# Side-chain requirements for a minibinder against MinC

The binder covers a largely hydrophobic surface of β-strands and adjoining loops on the septum site-determining protein MinC from Bacillota. Every structure and every effect on binding described here is computed rather than measured.

Target sequence: MLSANEGETSAGISQGAIPSGTRAQPGKDNHTFLVCRTVRSGQVIKYPGNVVVMGDVHPGGEVVATGHVIIMGTLKGVVHAGAEGNEKAVVLAFHLQPTQLRIAGYIGRAPDDGDNTGTGGPEMARVQDDTVVIEKYQPGNEKRWLTQS

Starting design, 67 residues: MSYFEFLINAFELLIEEALKKKKDKKELKEILEKFEKIFEYFGKREDSEDYPEFSYALYKYRKIINQ

Modelled complex:
């Protein structure tokens, strides 16, 4: 069961993958958390800010951020951006193939059948009209969603 | 889009958001330090055709920090 396990999401603070400082400070000095490794099955990253993963998120791995989530590799696990209700949060991945994707209170739909399963380049998920939409990441256009609210 | 182009643009997203929120220079500097270390690591492989893109990105962001 990959949907946000039974309401206990912080279990398994990742062994060997979790950087320290998970509750150390209010998030002012740590607005973006850089994780320089792959998030493996059973590992959970939770951070009050943005999370950037320099690696993959395997099935069974989970990333929860109150801001944006950026995966510099392949996202196959569970991700939740804007976890405190920030509907302007986005998920970026070099290859977007998540088990479950959530932004704020909205859950992303299953990708279209036969769609680009990690071969069409980076993709972005964002909320538009109370729905999670996934689209090709186009440099130079991303600023429009940041400013047009 | 190449992996390095994606890295640069993802970094730019975070920078632009930090600037819009009028965050302290400390947070902006911290973000840029993290990405500068990443660029330095990949710069050791700058035989690739993406090196001018790295060089320009570093130059641009360093100007932002120093202003």
């Amino acid at each position: 069961m990959l949907s946000a396990n039974e309401g206990e999401t912080s279990a398994g603070i990742s062994q060997g993958a979790i950087p320290s400082g998970t509750r150390a400070q209010p998030g002012k000095d740590n607005h973006t958390f850089l994780v320089c490794r792959t998030v493996r099955s059973g590992q959970v990253i939770k951070y009050p800010g943005n999370v950037v993963v320099m690696g993959d998120v395997h099935p069974g791995g989970e990333v929860v951020a109150t801001g944006h989530v950026i995966i510099m590799g392949t996202l196959k696990g569970v991700v939740h951006a804007g976890a405190e209700g920030n509907e302007k949060a986005v998920v970026l991945a070099f290859h977007l193939q998540p088990t479950q994707l959530r932004i704020a209170g909205y859950i992303g739909r299953a990708p279209d059948d036969g769609d680009n399963t990690g071969t069409g380049g980076p993709e972005m998920a964002r909320v538009q009209d109370d729905t999670v939409v996934i689209e090709k990441y186009q440099p130079g256009n991303e600023k429009r969603w940041l400013t047009q609210s | 889009m190449s992996y390095f182009e994606f890295l640069i643009n993802a970094f730019e997203l975070l920078i632009e958001e930090a600037l819009k929120k009028k965050k302290d220079k400390k947070e902006l500097k911290e973000i840029l330090e993290k990405f500068e270390k990443i660029f330095e690591y990949f710069g050791k492989r700058e035989d690739s055709e993406d090196y001018p893109e790295f060089s320009y990105a570093l130059y641009k962001y360093r100007k932002i920090i120093n202003q």

The binder's first helix runs across MinC Phe94, Met72, Leu92, Ile70 and His68, while its second lies along MinC Thr32, Leu34 and Met54. Each round mutates the best design so far, called the incumbent, and is compared with it. Residues belong to the binder unless assigned to MinC.

## Round 1

Met1→Phe + Glu5→Tyr + Ala10→Trp gives a large predicted loss. The variant cannot be placed reliably on the target. Beforehand, Met1 rests against MinC Pro122, Tyr137 and Pro139, Glu5 has no stable partner, and Ala10 faces MinC Ile70. Tryptophan may overfill the space at position 10, although the three effects cannot be separated.

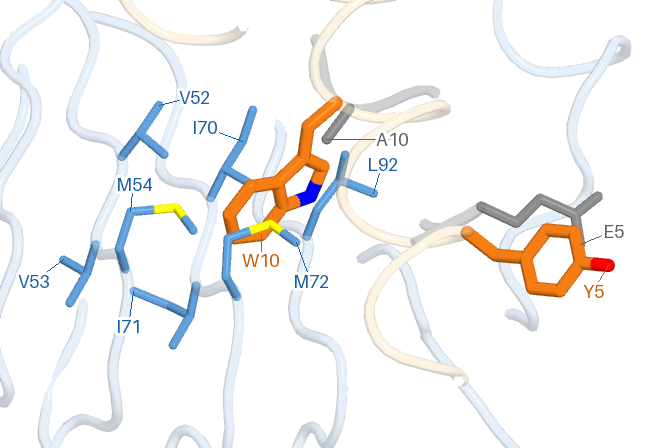
Ala10→Trp and Glu5→Tyr superimposed on the earlier pose near MinC Ile70, Met72 and Leu92, with old side chains gray, new ones orange and target residues blue. Only one of the repeated predictions is pictured each time, with dashes for its possible hydrogen bonds; the text counts only contacts that most of the models share.

## Round 2

With Leu13→Phe + Ile31→Leu, predicted affinity is higher, and the variant becomes the incumbent. The binder shifts, and position 13 exchanges MinC Leu92 for MinC His68 and Val90, a plausible seat for an aromatic ring. On the second helix, Leu31 settles against MinC Thr32, which isoleucine only grazes. Either change could contribute.

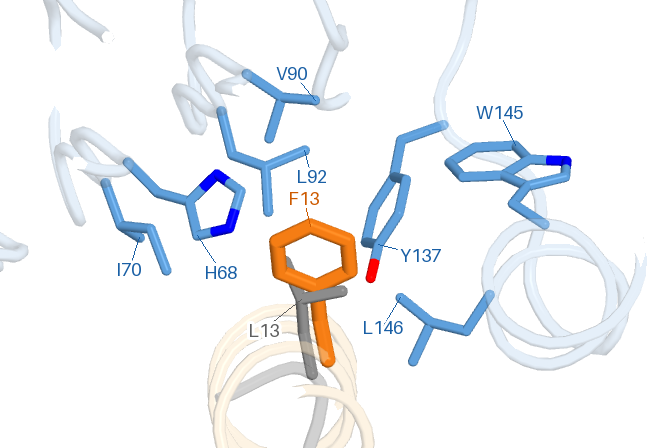
Leu13→Phe beside MinC His68, Val90 and Leu92.

## Round 3

Ala10→Phe + Glu27→Asn + Leu31→Lys is strongly disfavored by the calculation. No trustworthy binding mode emerges. In the incumbent, Glu27 hydrogen-bonds to MinC His31 and Leu31 meets MinC Thr32. Disturbing these may matter, as may another large ring directed at MinC Ile70.

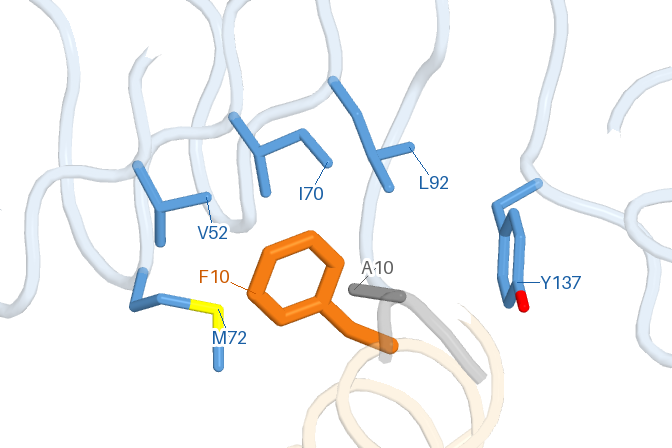
Ala10→Phe with MinC Val52, Ile70 and Met72.

## Round 4

Tyr3→Lys + Ala10→Ser leaves computed binding about level, and the incumbent stays. Lys3 keeps tyrosine's contact with MinC Phe94 but loses both its packing against MinC Met72 and its hydrogen bond to that residue's backbone. The small Ser10 still fits against MinC Ile70. The binder also shifts and Phe11 reaches MinC Val52, possibly offsetting the lost contacts.

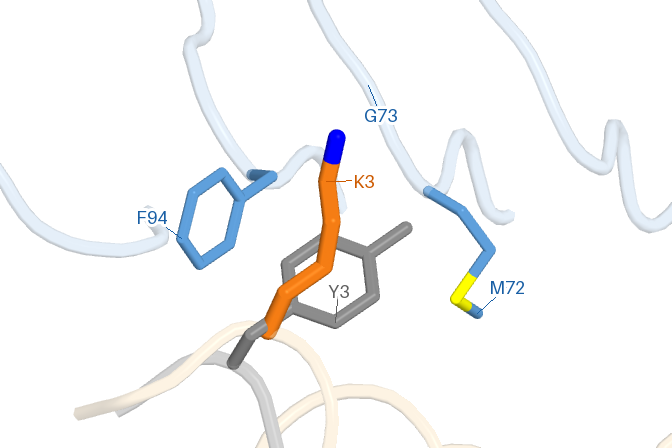
Tyr3→Lys near MinC Met72, Gly73 and Phe94.

## Round 5

After Leu7→Ser + Leu14→Phe + Glu17→His, predicted affinity decreases sharply. The new arrangement is too uncertain to interpret. All three original residues line the binding face of the first helix: Leu7 at MinC Met72, Leu14 at MinC Ile70, and Glu17 hydrogen-bonded to MinC His68. Changing them together probably spoils the fit along much of the helix.

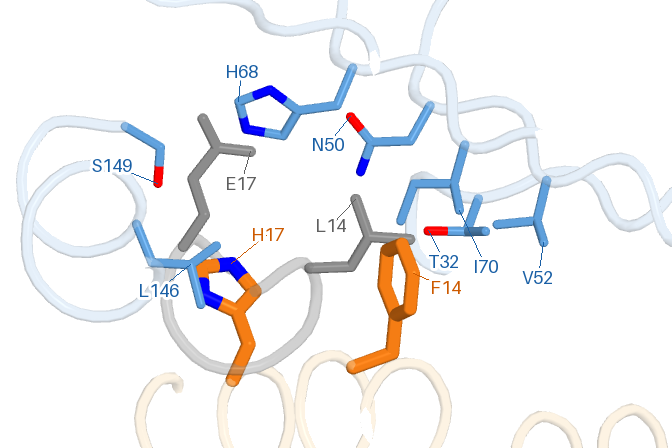
Leu14→Phe and Glu17→His with MinC Asn50, His68 and Ile70.

## Round 6

Ala10→Leu + Phe13→Val makes predicted affinity much lower. Leu10 reaches both MinC Ile70 and Met72, but the binder moves, leaving Val13 against MinC Glu142, Lys143 and Leu146. Despite new contacts elsewhere, Phe6 loses MinC Ala93, and Asn9 loses its packing and backbone hydrogen bond with MinC Tyr137. Extra bulk at position 10, loss of the ring at 13, or both may unseat the helix.

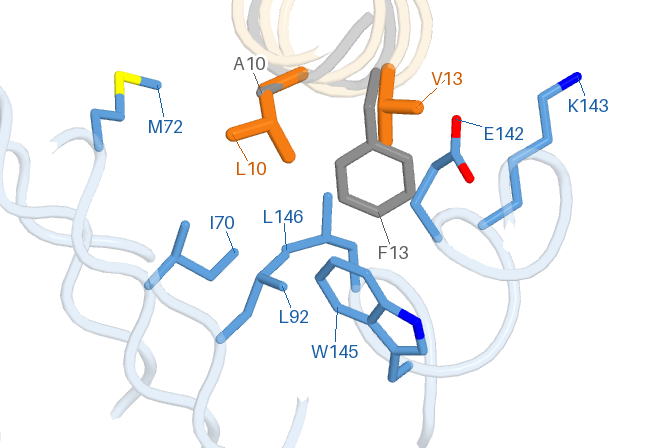
Ala10→Leu and Phe13→Val, with the old binder superimposed on the new pose, near MinC Ile70, Met72 and Leu146.

## Round 7

Lys20→Arg + Asp24→Ser + Glu30→Asn produces a predicted gain, and all three mutations are carried forward. They lie in and around the loop between the first two helices. None of the new residues holds a steady contact, and Glu30 only brushes MinC His31, so the contacts do not explain the gain.

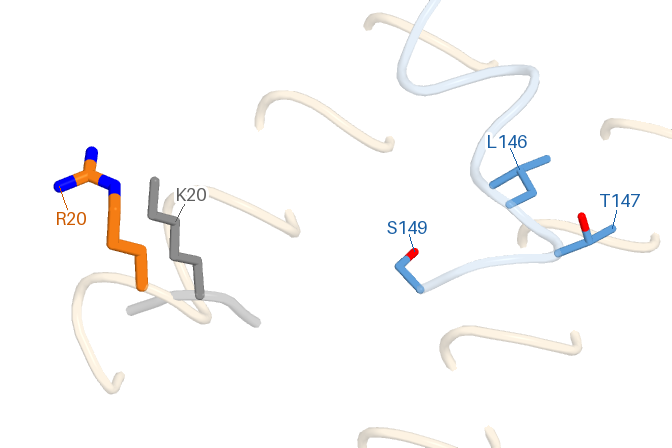
Lys20→Arg with MinC Leu146, Thr147 and Ser149.

## Round 8

With Tyr3→Lys + Lys21→Arg, computed binding goes down. Lys3 again gives up the hydrogen bond and packing at MinC Met72, the likeliest cost. Arg21 merely grazes MinC Asn30, and a new contact between Arg20 and MinC Thr147 apparently does not compensate.

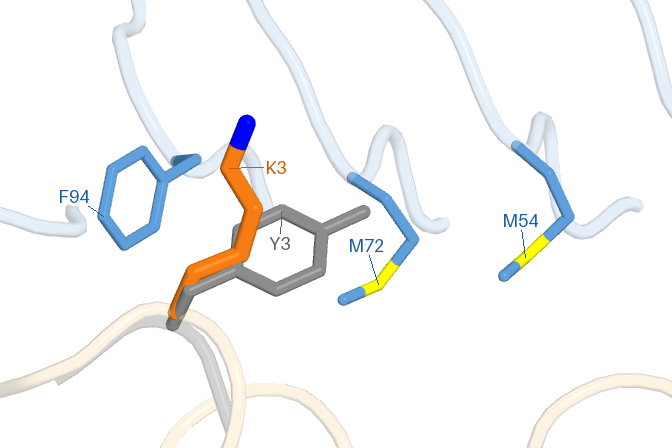
Tyr3→Lys beside MinC Met54, Met72 and Phe94.

## Round 9

Ala10→Ser + Lys34→Val is favored by the calculation and yields the new incumbent. Both positions keep their partners: MinC Ile70 for Ser10, and MinC Thr32 and Leu34 for Val34. As the binder shifts, Leu14 gains MinC His68 and Lys37 gains MinC Leu34, while Leu7 leaves MinC Met54. A compact, nonpolar valine may suit this strand better than a flexible, charged lysine, but its effect is not isolated.

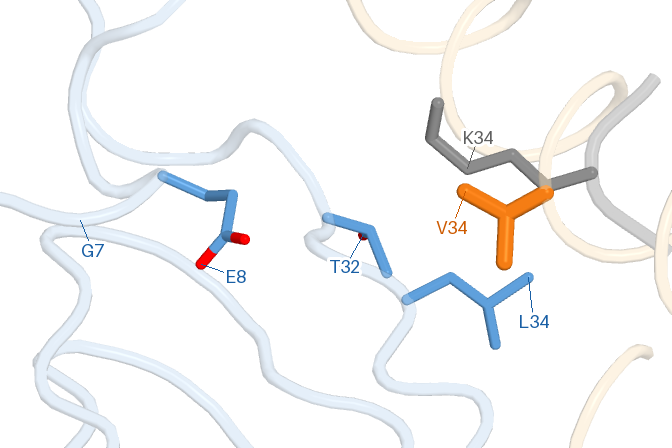
Lys34→Val near MinC Thr32 and Leu34.

## Round 10

Tyr3→Lys + Lys22→Gly brings a predicted loss. Position 3 retains only MinC Phe94, and Glu27 parts from MinC His31. Loop position 22 has no stable target contact in either form, which points toward the missing tyrosine, although glycine could also loosen the loop.

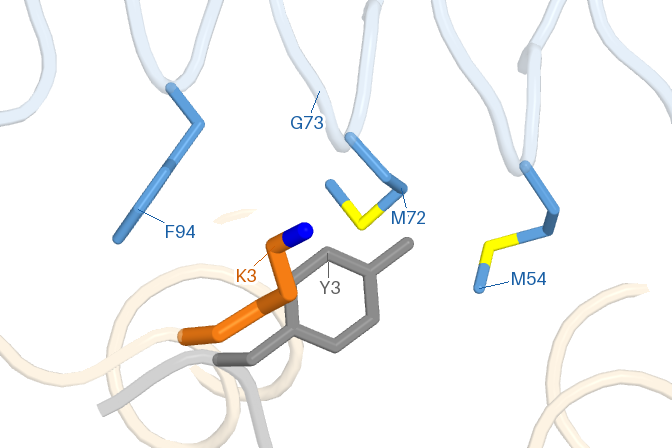
Tyr3→Lys with MinC Met72, Gly73 and Phe94.

## Round 11

For Asn9→Leu + Glu17→Asp + Lys21→Arg, predicted affinity is essentially unchanged, and the incumbent is retained. Leu9 preserves the backbone hydrogen bond with MinC Tyr137 and adds contact with MinC Pro139. The shorter Asp17 still hydrogen-bonds to MinC His68 but no longer packs against it, while Arg21 reaches MinC Lys88. Gains and losses, here and elsewhere, appear to balance.

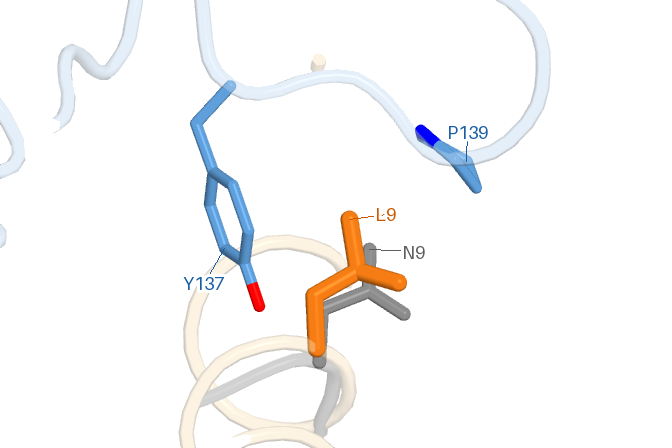
Asn9→Leu beside MinC Tyr137 and Pro139.

## Round 12

Glu17→Asp + Lys21→Arg + Phe35→Val lowers predicted affinity. Asp17 keeps its hold on MinC His68, and Arg21 scarcely reaches MinC Asn86. On the second helix, Val35 loses the contact that phenylalanine makes with MinC Val52. Since the other two mutations are tolerated in round 11, albeit alongside Leu9, shortening residue 35 is the probable cause.

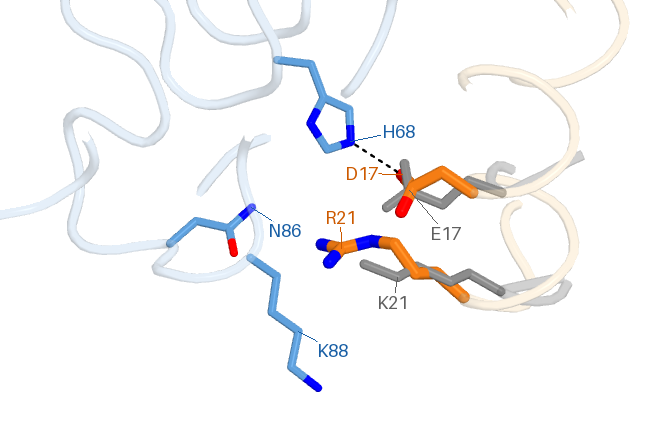
Glu17→Asp and Lys21→Arg with MinC His68, Asn86 and Lys88.

## Round 13

Leu7→Phe + Glu27→Gln is disfavored by the calculation. Phe7 meets MinC Met72 as leucine does, gaining no partner for its extra bulk. The uncharged Gln27 moves from MinC His31 to MinC Asn30, and Tyr41 picks up MinC Met54. These modest changes do not clearly account for the result.

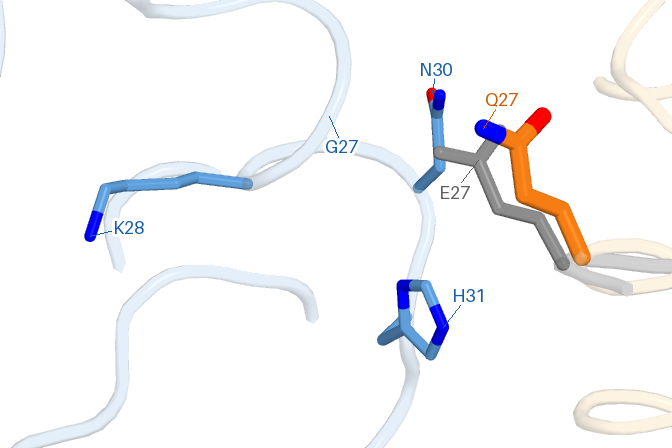
Glu27→Gln near MinC Asn30 and His31.

## Round 14

Under Tyr3→Lys + Lys37→Arg, predicted affinity decreases. Arg37 conserves both the positive charge and the contact with MinC Leu34. The decrease therefore more plausibly comes from position 3, where lysine again fails to engage MinC Met72.

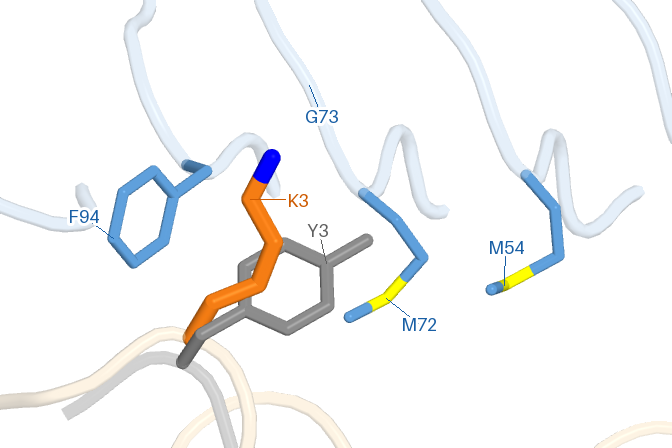
Tyr3→Lys among MinC Met54, Met72 and Phe94.

## Round 15

Tyr3→Lys + Asn9→Leu + Lys21→Arg sends computed binding down. Lys3 loses MinC Met72, Leu9 this time loses MinC Tyr137, and Arg21 sits close to the like charge of MinC Lys88. The latter two mutations also appear in the neutral round 11, suggesting that removing tyrosine weakens this end of the helix.

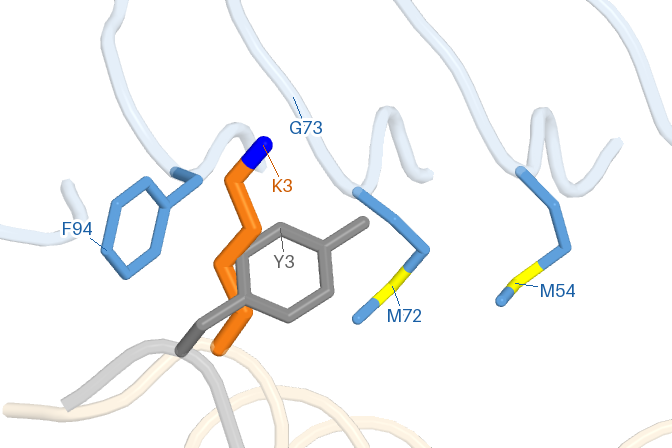
Tyr3→Lys alongside MinC Met72, Gly73 and Phe94.

## Round 16

Leu14→His + Ser24→Ala results in a large predicted loss. The binder's position becomes uncertain. Ser24 lies in a loop without a steady partner, whereas Leu14 nestles against MinC His68 and Ile70, so a polar ring at position 14 is the more likely cause.

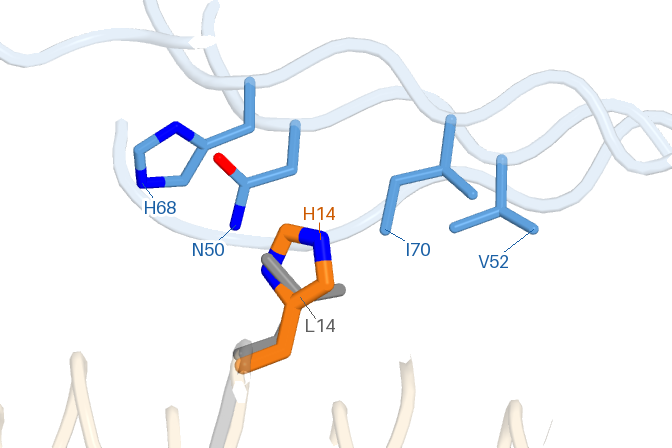
Leu14→His superimposed on the earlier pose near MinC Val52, His68 and Ile70.

## What MinC wants from a binder

The best design is that of round 9, with far higher predicted affinity than the start and a confidently modelled interface. It carries Ala10→Ser + Leu13→Phe + Lys20→Arg + Asp24→Ser + Glu30→Asn + Ile31→Leu + Lys34→Val.

Final sequence: MSYFEFLINSFEFLIEEALRKKKSKKELKNLLEVFEKIFEYFGKREDSEDYPEFSYALYKYRKIINQ

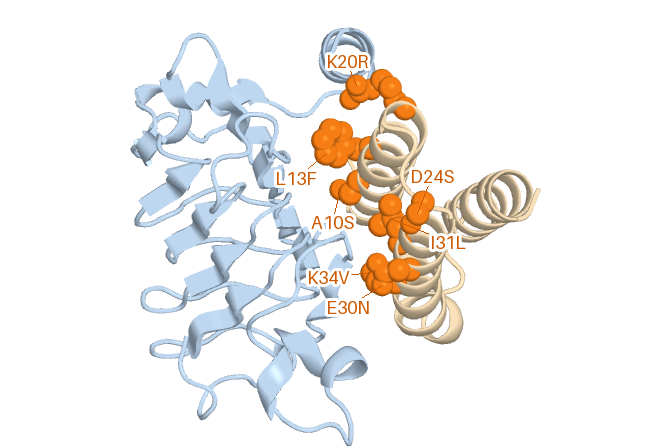
The final complex, with MinC pale blue, the binder pale orange and side chains that differ from the start as orange spheres.

Because mutations always come in groups, preferences at single positions are inferences. On the first helix, the predictions favor Tyr3, whose ring and hydrogen bond engage MinC Met72; a small alanine or serine at position 10, over MinC Ile70; an aromatic Phe13 at MinC His68 and Val90; and leucines at 7 and 14. Either acidic residue at 17 can hydrogen-bond to MinC His68. Phe6, never varied, sits among MinC Met72, Leu92, Phe94 and Tyr137. On the second helix, the favored design sets nonpolar Leu31, Val34, Phe35, Ile38 and Phe42 against MinC Thr32, Leu34, Val52 and Met54, while Asn30 hydrogen-bonds to the backbone of MinC Thr32.

The predictions argue most strongly against bulky residues at 10 and rings at 14, which always accompany large computed losses. They also discourage shrinking Phe35, and replacing Tyr3 with lysine, which breaks even only when introduced together with Ala10→Ser.